# Reworking a nanobody against a WXG100 family protein, one variant at a time

The target is a WXG100 family type VII secretion protein from Cryobacterium, possibly one domain of it, and the binder is a nanobody.

Target sequence: MHPATESTVGTSWLNQLAALRDQRALLGELKDDVQQAWRQLAPGAMEGSWRSSTQRAYSDRVEYLRGELQGVVAQLEDAESAVNRSIERVQAGA

Starting nanobody: QVQLVESGGGLVQAEGSLRLSCLVSGDSFGPIFIGWYRQAPGKQREFVARISLFGRLSYADSVRGRFTISKDNSKKTLYLQMGSLQPEDTAVYYCRLINSRDYWGQGTQVTVSS

Predicted complex (target, then binder):
């Protein structure tokens, strides 16, 4: 439940803008974290010493996880784009 | 259900230090974000510092180098060490936790006198 006053319109759009900018920052920070996790799963660290079916299964699992993390980054980018469009709409209506 | 209880606020002279604590109780394993926001009288609530899912620390430019955020998972407690405090740091400080839901504490007052 949001409080309201006689000047709610001016206060409301500033509160909306602040909340949207906060959401954008959070999405960007999460995207950066996921990209760091992706880099930590780099295939080169696993290549030289592994020569068995166990090594192949592990490598396949790592590649699957890297693909999933790339998908998460794409979803976060889509969310950032949506938040940016919302920010533009609030600013234009102000 | 998560509850956040801030403590450690009070009155402090400029250039002083203060440590805030936020006790997290309830069912909150592995938050996506946990951090501190503040609101001065007549101003918008603003970000201060937070810890991300993988432990990345982020700070508002206005507090970088003066404030340090940390947590102790065994005590389920978030901390904000505030140093070199200035009158403009006067505000109610809120703990915020984001998992599947967005939780806020009730706040603790910090007042920095000149």
């Amino acid at each position: 439940m949001h409080p309201a006053t006689e000047s709610t319109v001016g206060t409301s759009w500033l509160n909306q803008l602040a909340a949207l900018r906060d959401q954008r920052a959070l999405l960007g920070e999460l995207k950066d974290d996921v990209q760091q996790a992706w880099r930590q799963l780099a295939p080169g660290a696993m290549e030289g010493s592994w020569r068995s079916s166990t090594q192949r299964a592990y490598s396949d699992r790592v590649e699957y996880l890297r693909g999933e993390l790339q998908g998460v980054v794409a979803q976060l980018e889509d969310a950032e784009s949506a938040v940016n469009r919302s920010i533009e709409r609030v600013q234009a209506g102000a | 259900q998560v509850q956040l209880v801030e403590s450690g606020g009070g009155l402090v002279q400029a250039e002083g230090s203060l440590r805030l604590s936020c006790l997290v109780s309830g069912d909150s394993f592995g938050p996506i974000f946990i951090g501190w926001y503040r609101q001065a009288p007549g101003k918008q609530r603003e970000f201060v510092a937070r810890i991300s899912l993988f432990g990345r620390l982020s700070y508002a430019d206005s507090v970088r180098g003066r404030f340090t955020i940390s947590k102790d998972n065994s005590k389920k407690t978030l901390y904000l060490q505030m140093g070199s405090l200035q009158p403009e740091d006067t505000a109610v400080y809120y703990c915020r936790l984001i998992n599947s839901r967005d939780y806020w504490g009730q706040g603790t007052q910090v007042t920095v006198s000149s």

Nothing here was measured: the structures and the effects on binding are all computed predictions. Residues are numbered sequentially along each chain, not by an antibody scheme.

## 1. F33W

What happens when F33, in the binder's CDR1, becomes the larger aromatic tryptophan? The variant is predicted to bind far worse than the starting design, which stays as the reference. F33 packs against L26, E29 and L30 on the target, a patch that is greasy apart from the acid. With W33 the model no longer settles on a confident placement, so there are no new contacts to compare. Tryptophan is also aromatic and largely hydrophobic, so its extra bulk is the likelier problem.

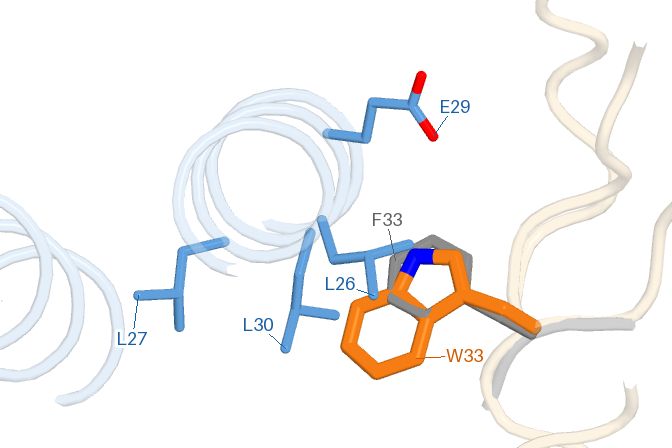
Close-up of F33W, with the old side chain in gray, the new one in orange and target residues L26, L27, E29 and L30 in blue. Throughout, dashed lines are the polar contacts of just the one model drawn; the discussion ignores those that don't recur across predictions.

## 2. I32L and S58Y

Can two replacements, I32L in CDR1 and S58Y in CDR2, improve on the starting design together? Computed binding goes up, and both are carried forward in a new reference. I32 has only a marginal contact with the target's L30, and L32 has no steady one. At 58, serine's hydrogen bond to E29 gives way to tyrosine packing against the same residue. The larger aromatic surface may help, though the pair was not separated. One possible cost is that the binder's R56 now lies near the target's R39, which has the same charge.

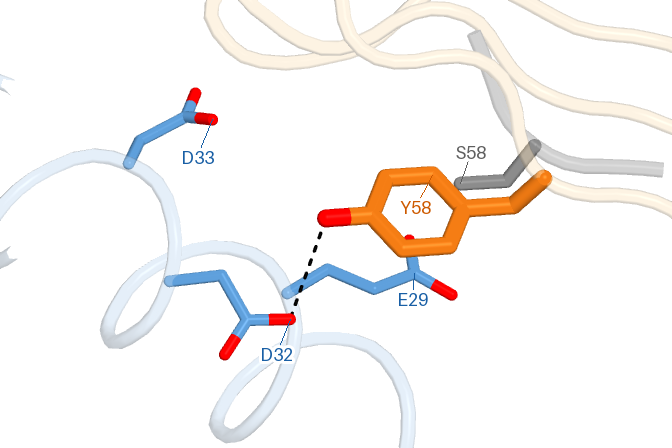
Close-up of S58Y beside target residues E29, D32 and D33.

## 3. Y58P

Does position 58 in CDR2 need its new tyrosine, or will proline do? The replacement is strongly disfavored by the calculation, and the reference keeps Y58. Tyrosine packs on the target's E29; the proline variant has no binding pose the model trusts. Proline is smaller and has neither an aromatic ring nor a hydroxyl, so it probably cannot stand in for tyrosine on this polar surface.

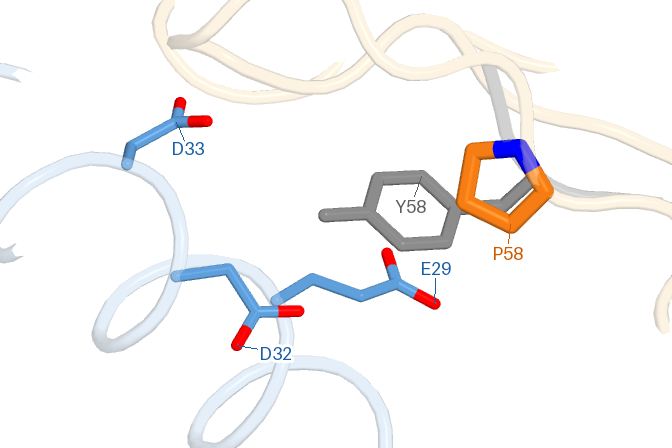
Close-up of Y58P, laid onto the earlier design's pose, with target residues E29, D32 and D33.

## 4. R50N and R56Q

What if two CDR2 arginines lose their charge at once, through R50N and R56Q? The variant ranks far lower, so both arginines stay in the reference. There, R50 forms salt bridges with the target's D22 and E29 and packs on L26. R56 pairs with D33, packs on D32 and hydrogen-bonds to Q36, despite having R39 close by. Neither asparagine nor glutamine can form a salt bridge, which plausibly matters against so many acids. The predicted pose is too uncertain to show what replaces these contacts, and the result does not say which arginine matters more.

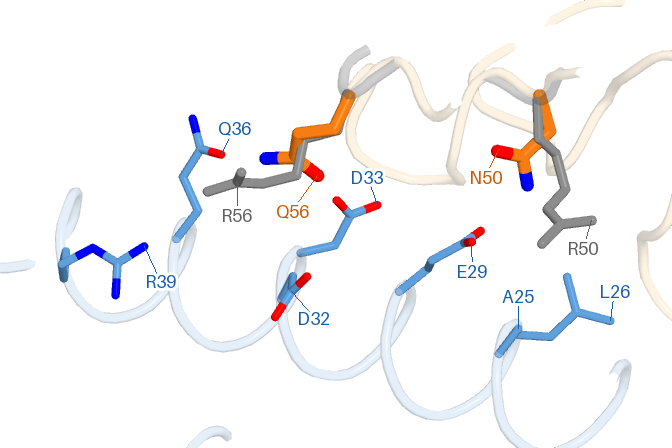
Close-up of R56Q and R50N, laid onto the earlier design's pose, with target residues A25, L26, E29, D32, D33, Q36 and R39.

## 5. I98W

Could I98, in CDR3, be exchanged for a much larger tryptophan? This replacement is predicted to be strongly deleterious, and isoleucine remains. I98 packs on the target's L26, one hydrophobic side chain against another. Tryptophan is hydrophobic too, but the model finds no dependable placement for the variant. Size is the simplest explanation: the space that suits isoleucine may not suit a side chain this big.

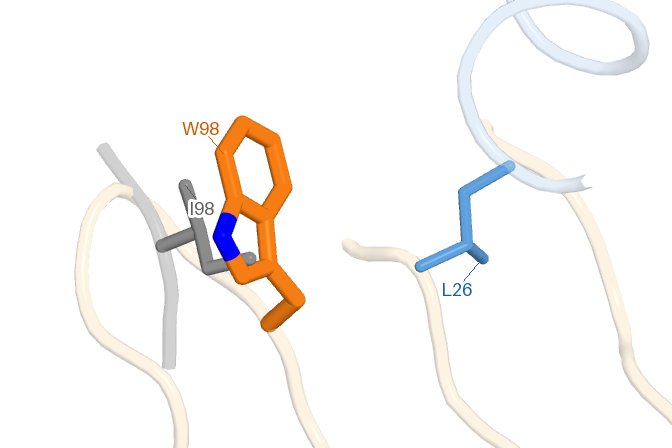
Close-up of I98W beside target residue L26.

## 6. R50K and F54K

Will lysine serve at two CDR2 positions, with R50K keeping a positive charge and F54K introducing one? Computed binding goes down sharply, and the reference is unchanged. Before the edits, R50 bridges to D22 and E29 and packs on L26, while F54 packs on D33 and A37 and its backbone hydrogen-bonds to D33. None of this can be traced in the variant, whose pose is unreliable. K54 would put a charge where a hydrophobic ring sat, a possible reason for the drop, but the effect of R50K cannot be told apart from it.

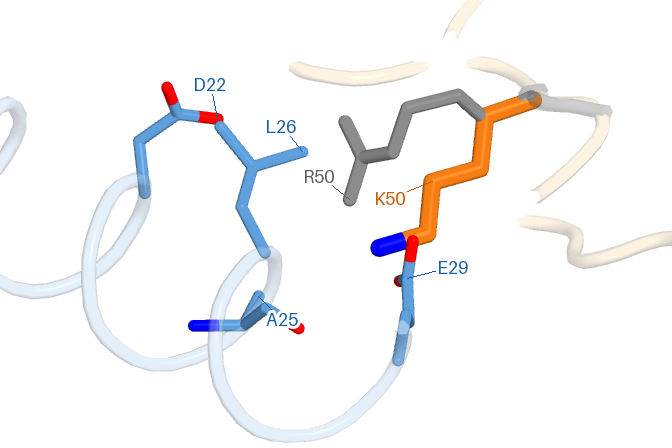
Close-up of R50K, laid onto the earlier design's pose, with target residues D22, A25, L26 and E29.

## 7. F29S, P31I and F54L

How does the design respond to three replacements together, F29S and P31I in CDR1 and F54L in CDR2? The combination is predicted to bind better, and all three enter the new reference. Positions 29 and 31 have no steady target contact before or after. At 54, the backbone hydrogen bond to D33 persists, and the side chain now packs on D33 and Q36 instead of D33 and A37. The binder's R56 also gains packing on Q36. Leucine is smaller than phenylalanine and still hydrophobic, which may suit this spot, but the gain belongs to the trio and cannot be assigned to one member.

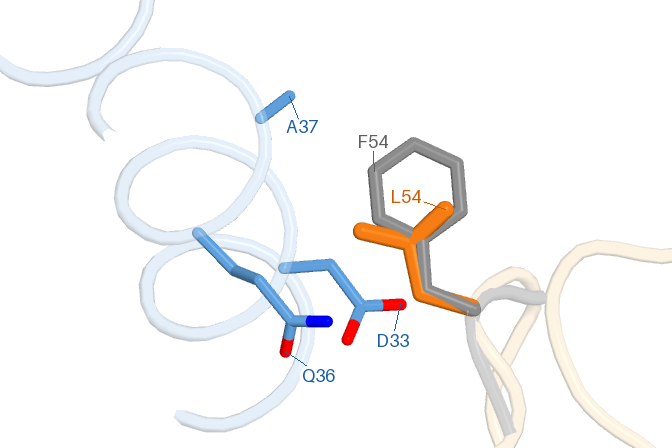
Close-up of F54L beside target residues D33, Q36 and A37.

## 8. F33K

With an acid nearby on the target, might lysine work at CDR1 position 33? The calculation strongly disfavors it, and F33 stays. Phenylalanine packs on L26 and L30 as well as on E29. Lysine could in principle attract E29, but it is a poor match for the two leucines, which may be why the variant yields no trustworthy pose.

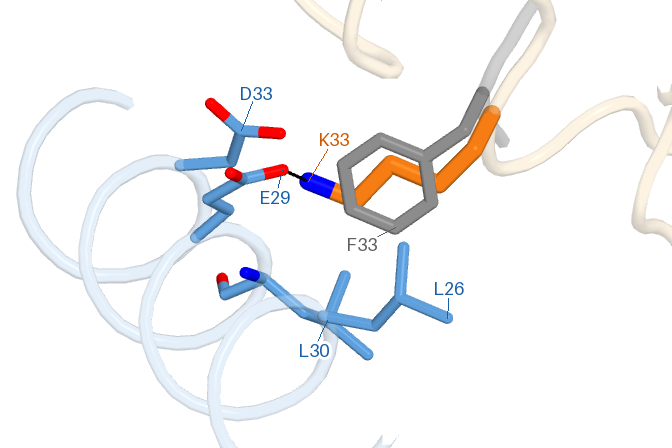
Close-up of F33K beside target residues L26, E29, L30 and D33.

## 9. F33H

Is histidine, a smaller and more polar aromatic, a workable substitute for F33? The variant ranks lower than the reference and is not adopted. This time there is a pose to examine. H33 still packs on the target's L26 and its side chain hydrogen-bonds to that residue's backbone, but the packing on E29 and L30 is gone. The new hydrogen bond apparently does not repay the lost contact, much of it hydrophobic.

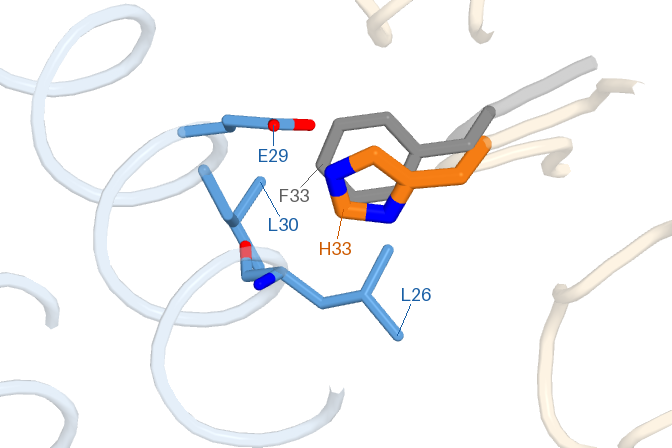
Close-up of F33H beside target residues L26, E29 and L30.

## 10. L54F and Y58T

What if phenylalanine returns to position 54 while Y58, also in CDR2, becomes threonine? Together, L54F and Y58T are predicted to be deleterious, and neither is kept. F54 packs on D33 but loses the contact with Q36 and the backbone hydrogen bond to D33. T58 packs on E29 and hydrogen-bonds to it, whereas Y58 packs on E29 and hydrogen-bonds to D32. Nearby, L53 loses its backbone hydrogen bond to D33, and R56 loses its contacts with D32 and its hydrogen bond to Q36. The loss of contacts across the loop fits the result, but not which replacement causes it.

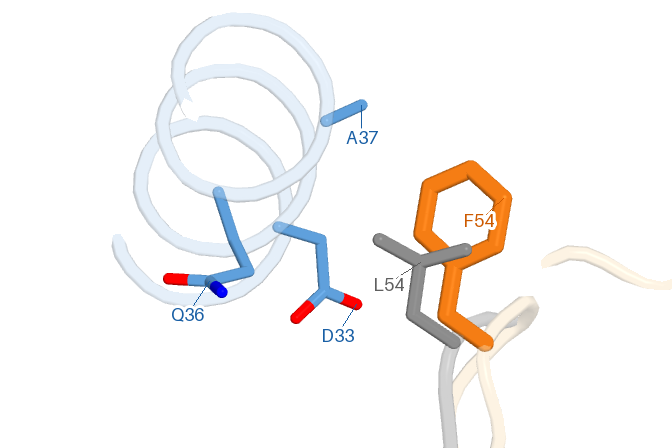
Close-up of L54F beside target residues D33, Q36 and A37.

## 11. L54T

Might a small, polar threonine suit position 54, next to the target's D33? Computed binding drops, so L54 is retained. The backbone hydrogen bond to D33 survives, and the threonine adds another to the same residue. Packing on Q36 disappears, however, both from position 54 and from R56, and Y58 loses its hydrogen bond to D32. Leucine's larger hydrophobic surface seems to be worth more here than an extra polar contact.

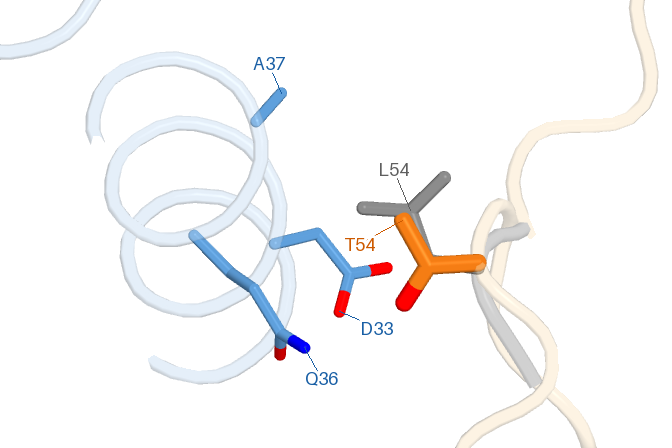
Close-up of L54T beside target residues D33, Q36 and A37.

## 12. F33D and Y58H

How does the interface take an acid at CDR1 position 33 and a histidine at CDR2 position 58? F33D and Y58H together are predicted to bind far worse, and the reference holds. F33 normally packs on L26, E29 and L30; Y58 packs on E29 and hydrogen-bonds to D32. The model cannot place the variant with confidence. A negative charge at 33 would face both leucines and a like-charged E29, a probable source of trouble, though Y58H may contribute.

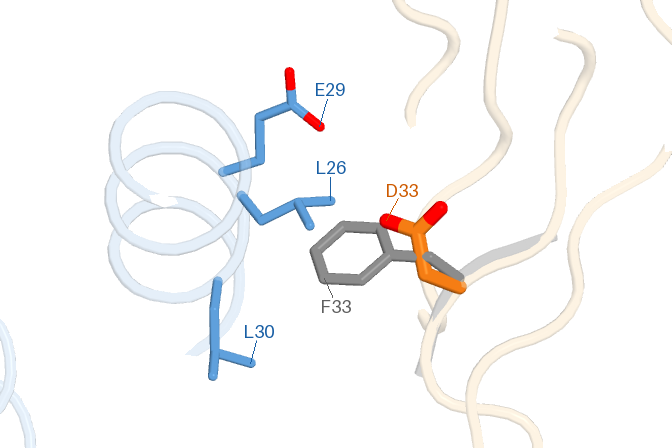
Close-up of F33D, laid onto the earlier design's pose, with target residues L26, E29 and L30.

## 13. F33H, L53H and I98L

What do three replacements spread over all three CDRs do: F33H in CDR1, L53H in CDR2 and I98L in CDR3? The variant falls far below the reference, and none is carried forward. The starting contacts are F33 on L26, E29 and L30, the backbone of L53 hydrogen-bonded to D33, and I98 on L26. No reliable pose shows their fate. F33H was already unfavorable alone, so it may account for part of the drop; how much the other two add is unknown.

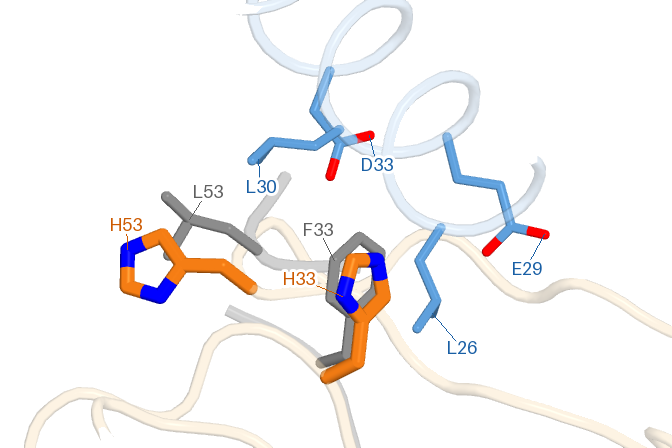
Close-up of F33H and L53H beside target residues L26, E29, L30 and D33.

## 14. L54I

Does the exact shape of the hydrophobic side chain at position 54 matter, if leucine becomes its isomer isoleucine? It appears to: the variant is predicted to bind worse, and leucine stays. I54 still packs on D33 and Q36, but the backbone hydrogen bonds to D33 from both 53 and 54 are lost. So are R56's packing on D32 and Y58's hydrogen bond to D32. With size and polarity nearly unchanged, the difference in branching may disturb the loop.

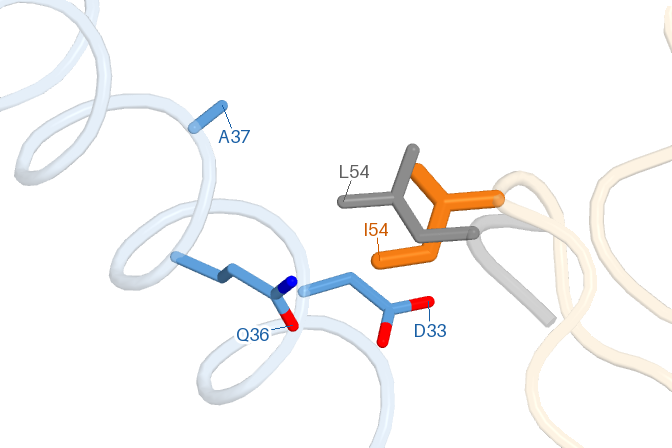
Close-up of L54I beside target residues D33, Q36 and A37.

## 15. L53G

What becomes of CDR2 if L53 is cut back to glycine, which has no side chain? This replacement is favored by the calculation, and G53 joins the reference. The listed contact is identical before and after, a backbone hydrogen bond to the target's D33. The contacts therefore do not explain the gain; they suggest only that leucine's side chain was not needed.

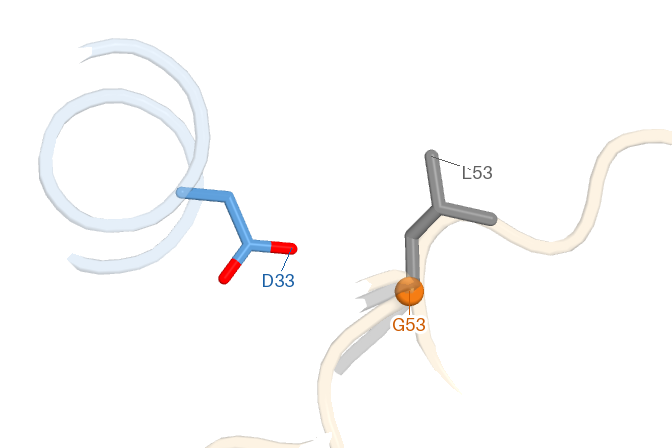
Close-up of L53G beside target residue D33.

## 16. S52Q and R56Y

Can CDR2 accept a longer polar residue at 52 and an aromatic one at 56? With S52Q and R56Y together, predicted binding is far weaker, and the reference does not change. S52 hydrogen-bonds to D33. R56 packs on D32 and Q36 and hydrogen-bonds to Q36, although the like-charged R39 is close. The variant has no pose firm enough to compare. Losing a positive charge beside acidic residues is a plausible factor, but S52Q could be equally responsible.

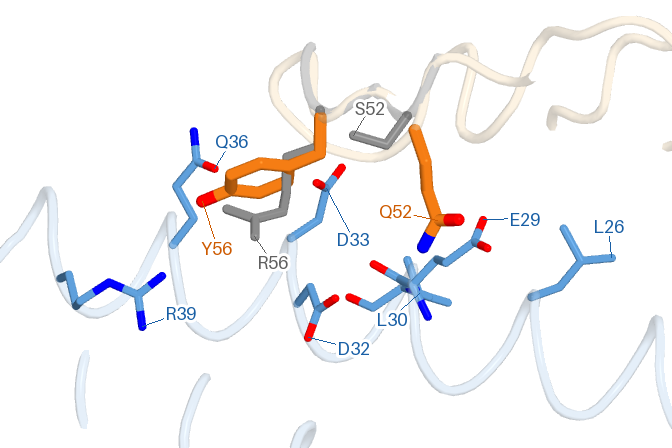
Close-up of R56Y and S52Q, laid onto the earlier design's pose, with target residues L26, E29, L30, D32, D33, Q36 and R39.

## 17. G53E

If position 53 tolerates glycine, how about glutamate? The variant is predicted to bind far worse, so glycine remains. The backbone hydrogen bond to D33 is still present, which means the listed contact does not account for the fall. Charge offers a likely reason: glutamate brings a negative side chain close to the target's own negative D33.

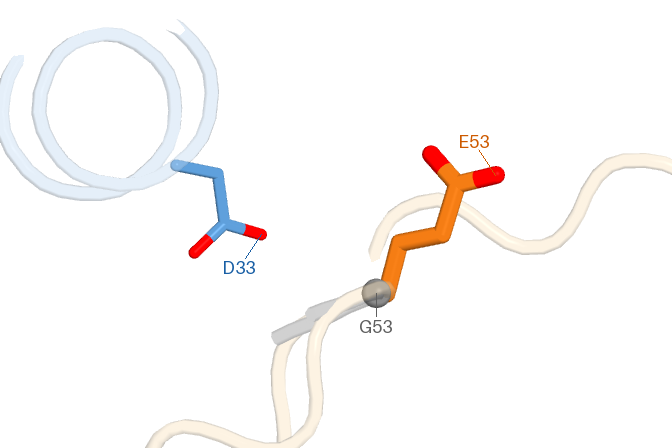
Close-up of G53E beside target residue D33.

## 18. L54T, with G53 in place

Does threonine at position 54 fare differently now that its neighbor is glycine? No: it is again disfavored, and L54 stays. In this reference, leucine packs on D33, Q36 and A37. T54 keeps the backbone hydrogen bond to D33 and adds a second hydrogen bond to that residue, but packs on D33 alone. As before, the lost hydrophobic surface probably outweighs the added polar contact.

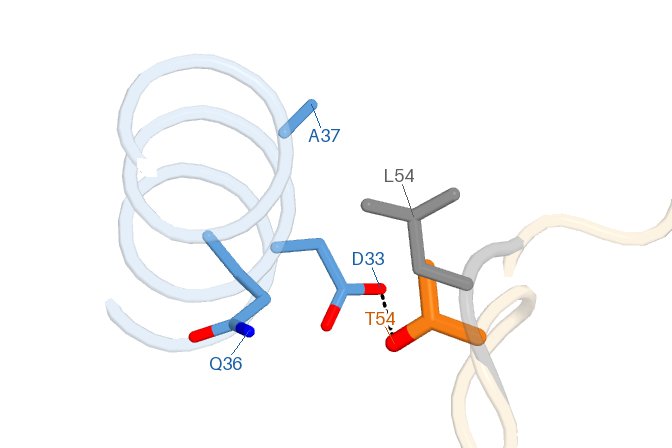
Close-up of L54T, made with G53 present, beside target residues D33, Q36 and A37.

## 19. S52H and L54K

Finally, can S52H and L54K, both in CDR2, work as a pair? They are predicted to be strongly deleterious, and neither is adopted. The reference has S52 hydrogen-bonded to D33 and L54 packed on D33, Q36 and A37, and the model offers no dependable view of what follows. Lysine gives up leucine's hydrophobic character, and histidine is much bulkier than serine; either could be to blame.

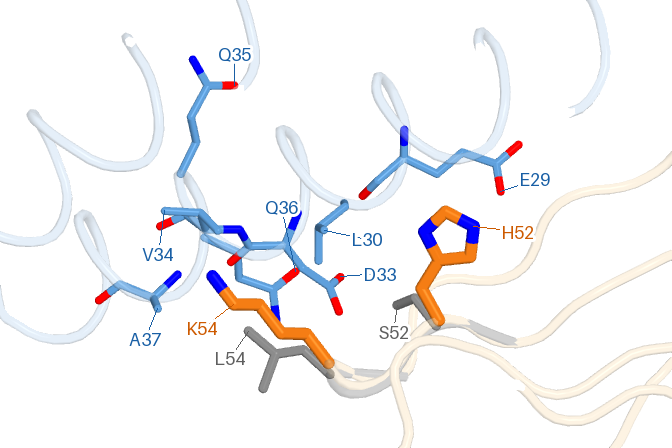
Close-up of L54K and S52H, laid onto the earlier design's pose, with target residues E29, L30, D33, V34, Q35, Q36 and A37.

## The best design, and what this target wants

The best design carries F29S, P31I, I32L, L53G, F54L and S58Y. It ranks far above the starting nanobody, with moderate confidence in its predicted interface.

Final nanobody: QVQLVESGGGLVQAEGSLRLSCLVSGDSSGILFIGWYRQAPGKQREFVARISGLGRLYYADSVRGRFTISKDNSKKTLYLQMGSLQPEDTAVYYCRLINSRDYWGQGTQVTVSS

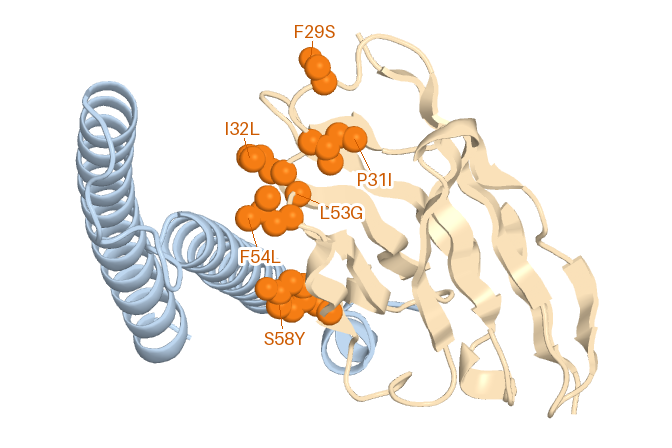
The whole final complex, with the target in pale blue, the binder in pale orange and the side chains that differ from the start shown as orange spheres.

The target presents a helical surface where leucines sit among many acids, and the predictions favor a binder that answers both.

For the leucines, they favor phenylalanine at 33: tryptophan, lysine and histidine each rank lower alone, and aspartate does so alongside Y58H. Isoleucine at 98 packs on L26, and tryptophan there is strongly disfavored. Leucine is the best residue tried at 54, ahead of isoleucine and threonine in single replacements; phenylalanine and lysine also did poorly, but only in combinations.

For the acids, arginines at 50 and 56 look valuable, facing D22 and E29 in one case and D32 and D33 in the other. Each was changed only alongside another residue, so their separate worth is uncertain. The same doubt covers S52, whose small side chain reaches D33. R96 also pairs with D22 but was never varied.

Tyrosine suits 58, touching E29 and D32; proline is far worse, while threonine and histidine were tried only in pairs. At 53, glycine is favored and glutamate strongly disfavored.

What to avoid, then, is added negative charge near these acids, oversized side chains at 33 and 98, and polar or charged replacements where the binder meets leucines. A new hydrogen bond is not enough by itself: F33H and L54T both gain one and are still predicted to bind worse.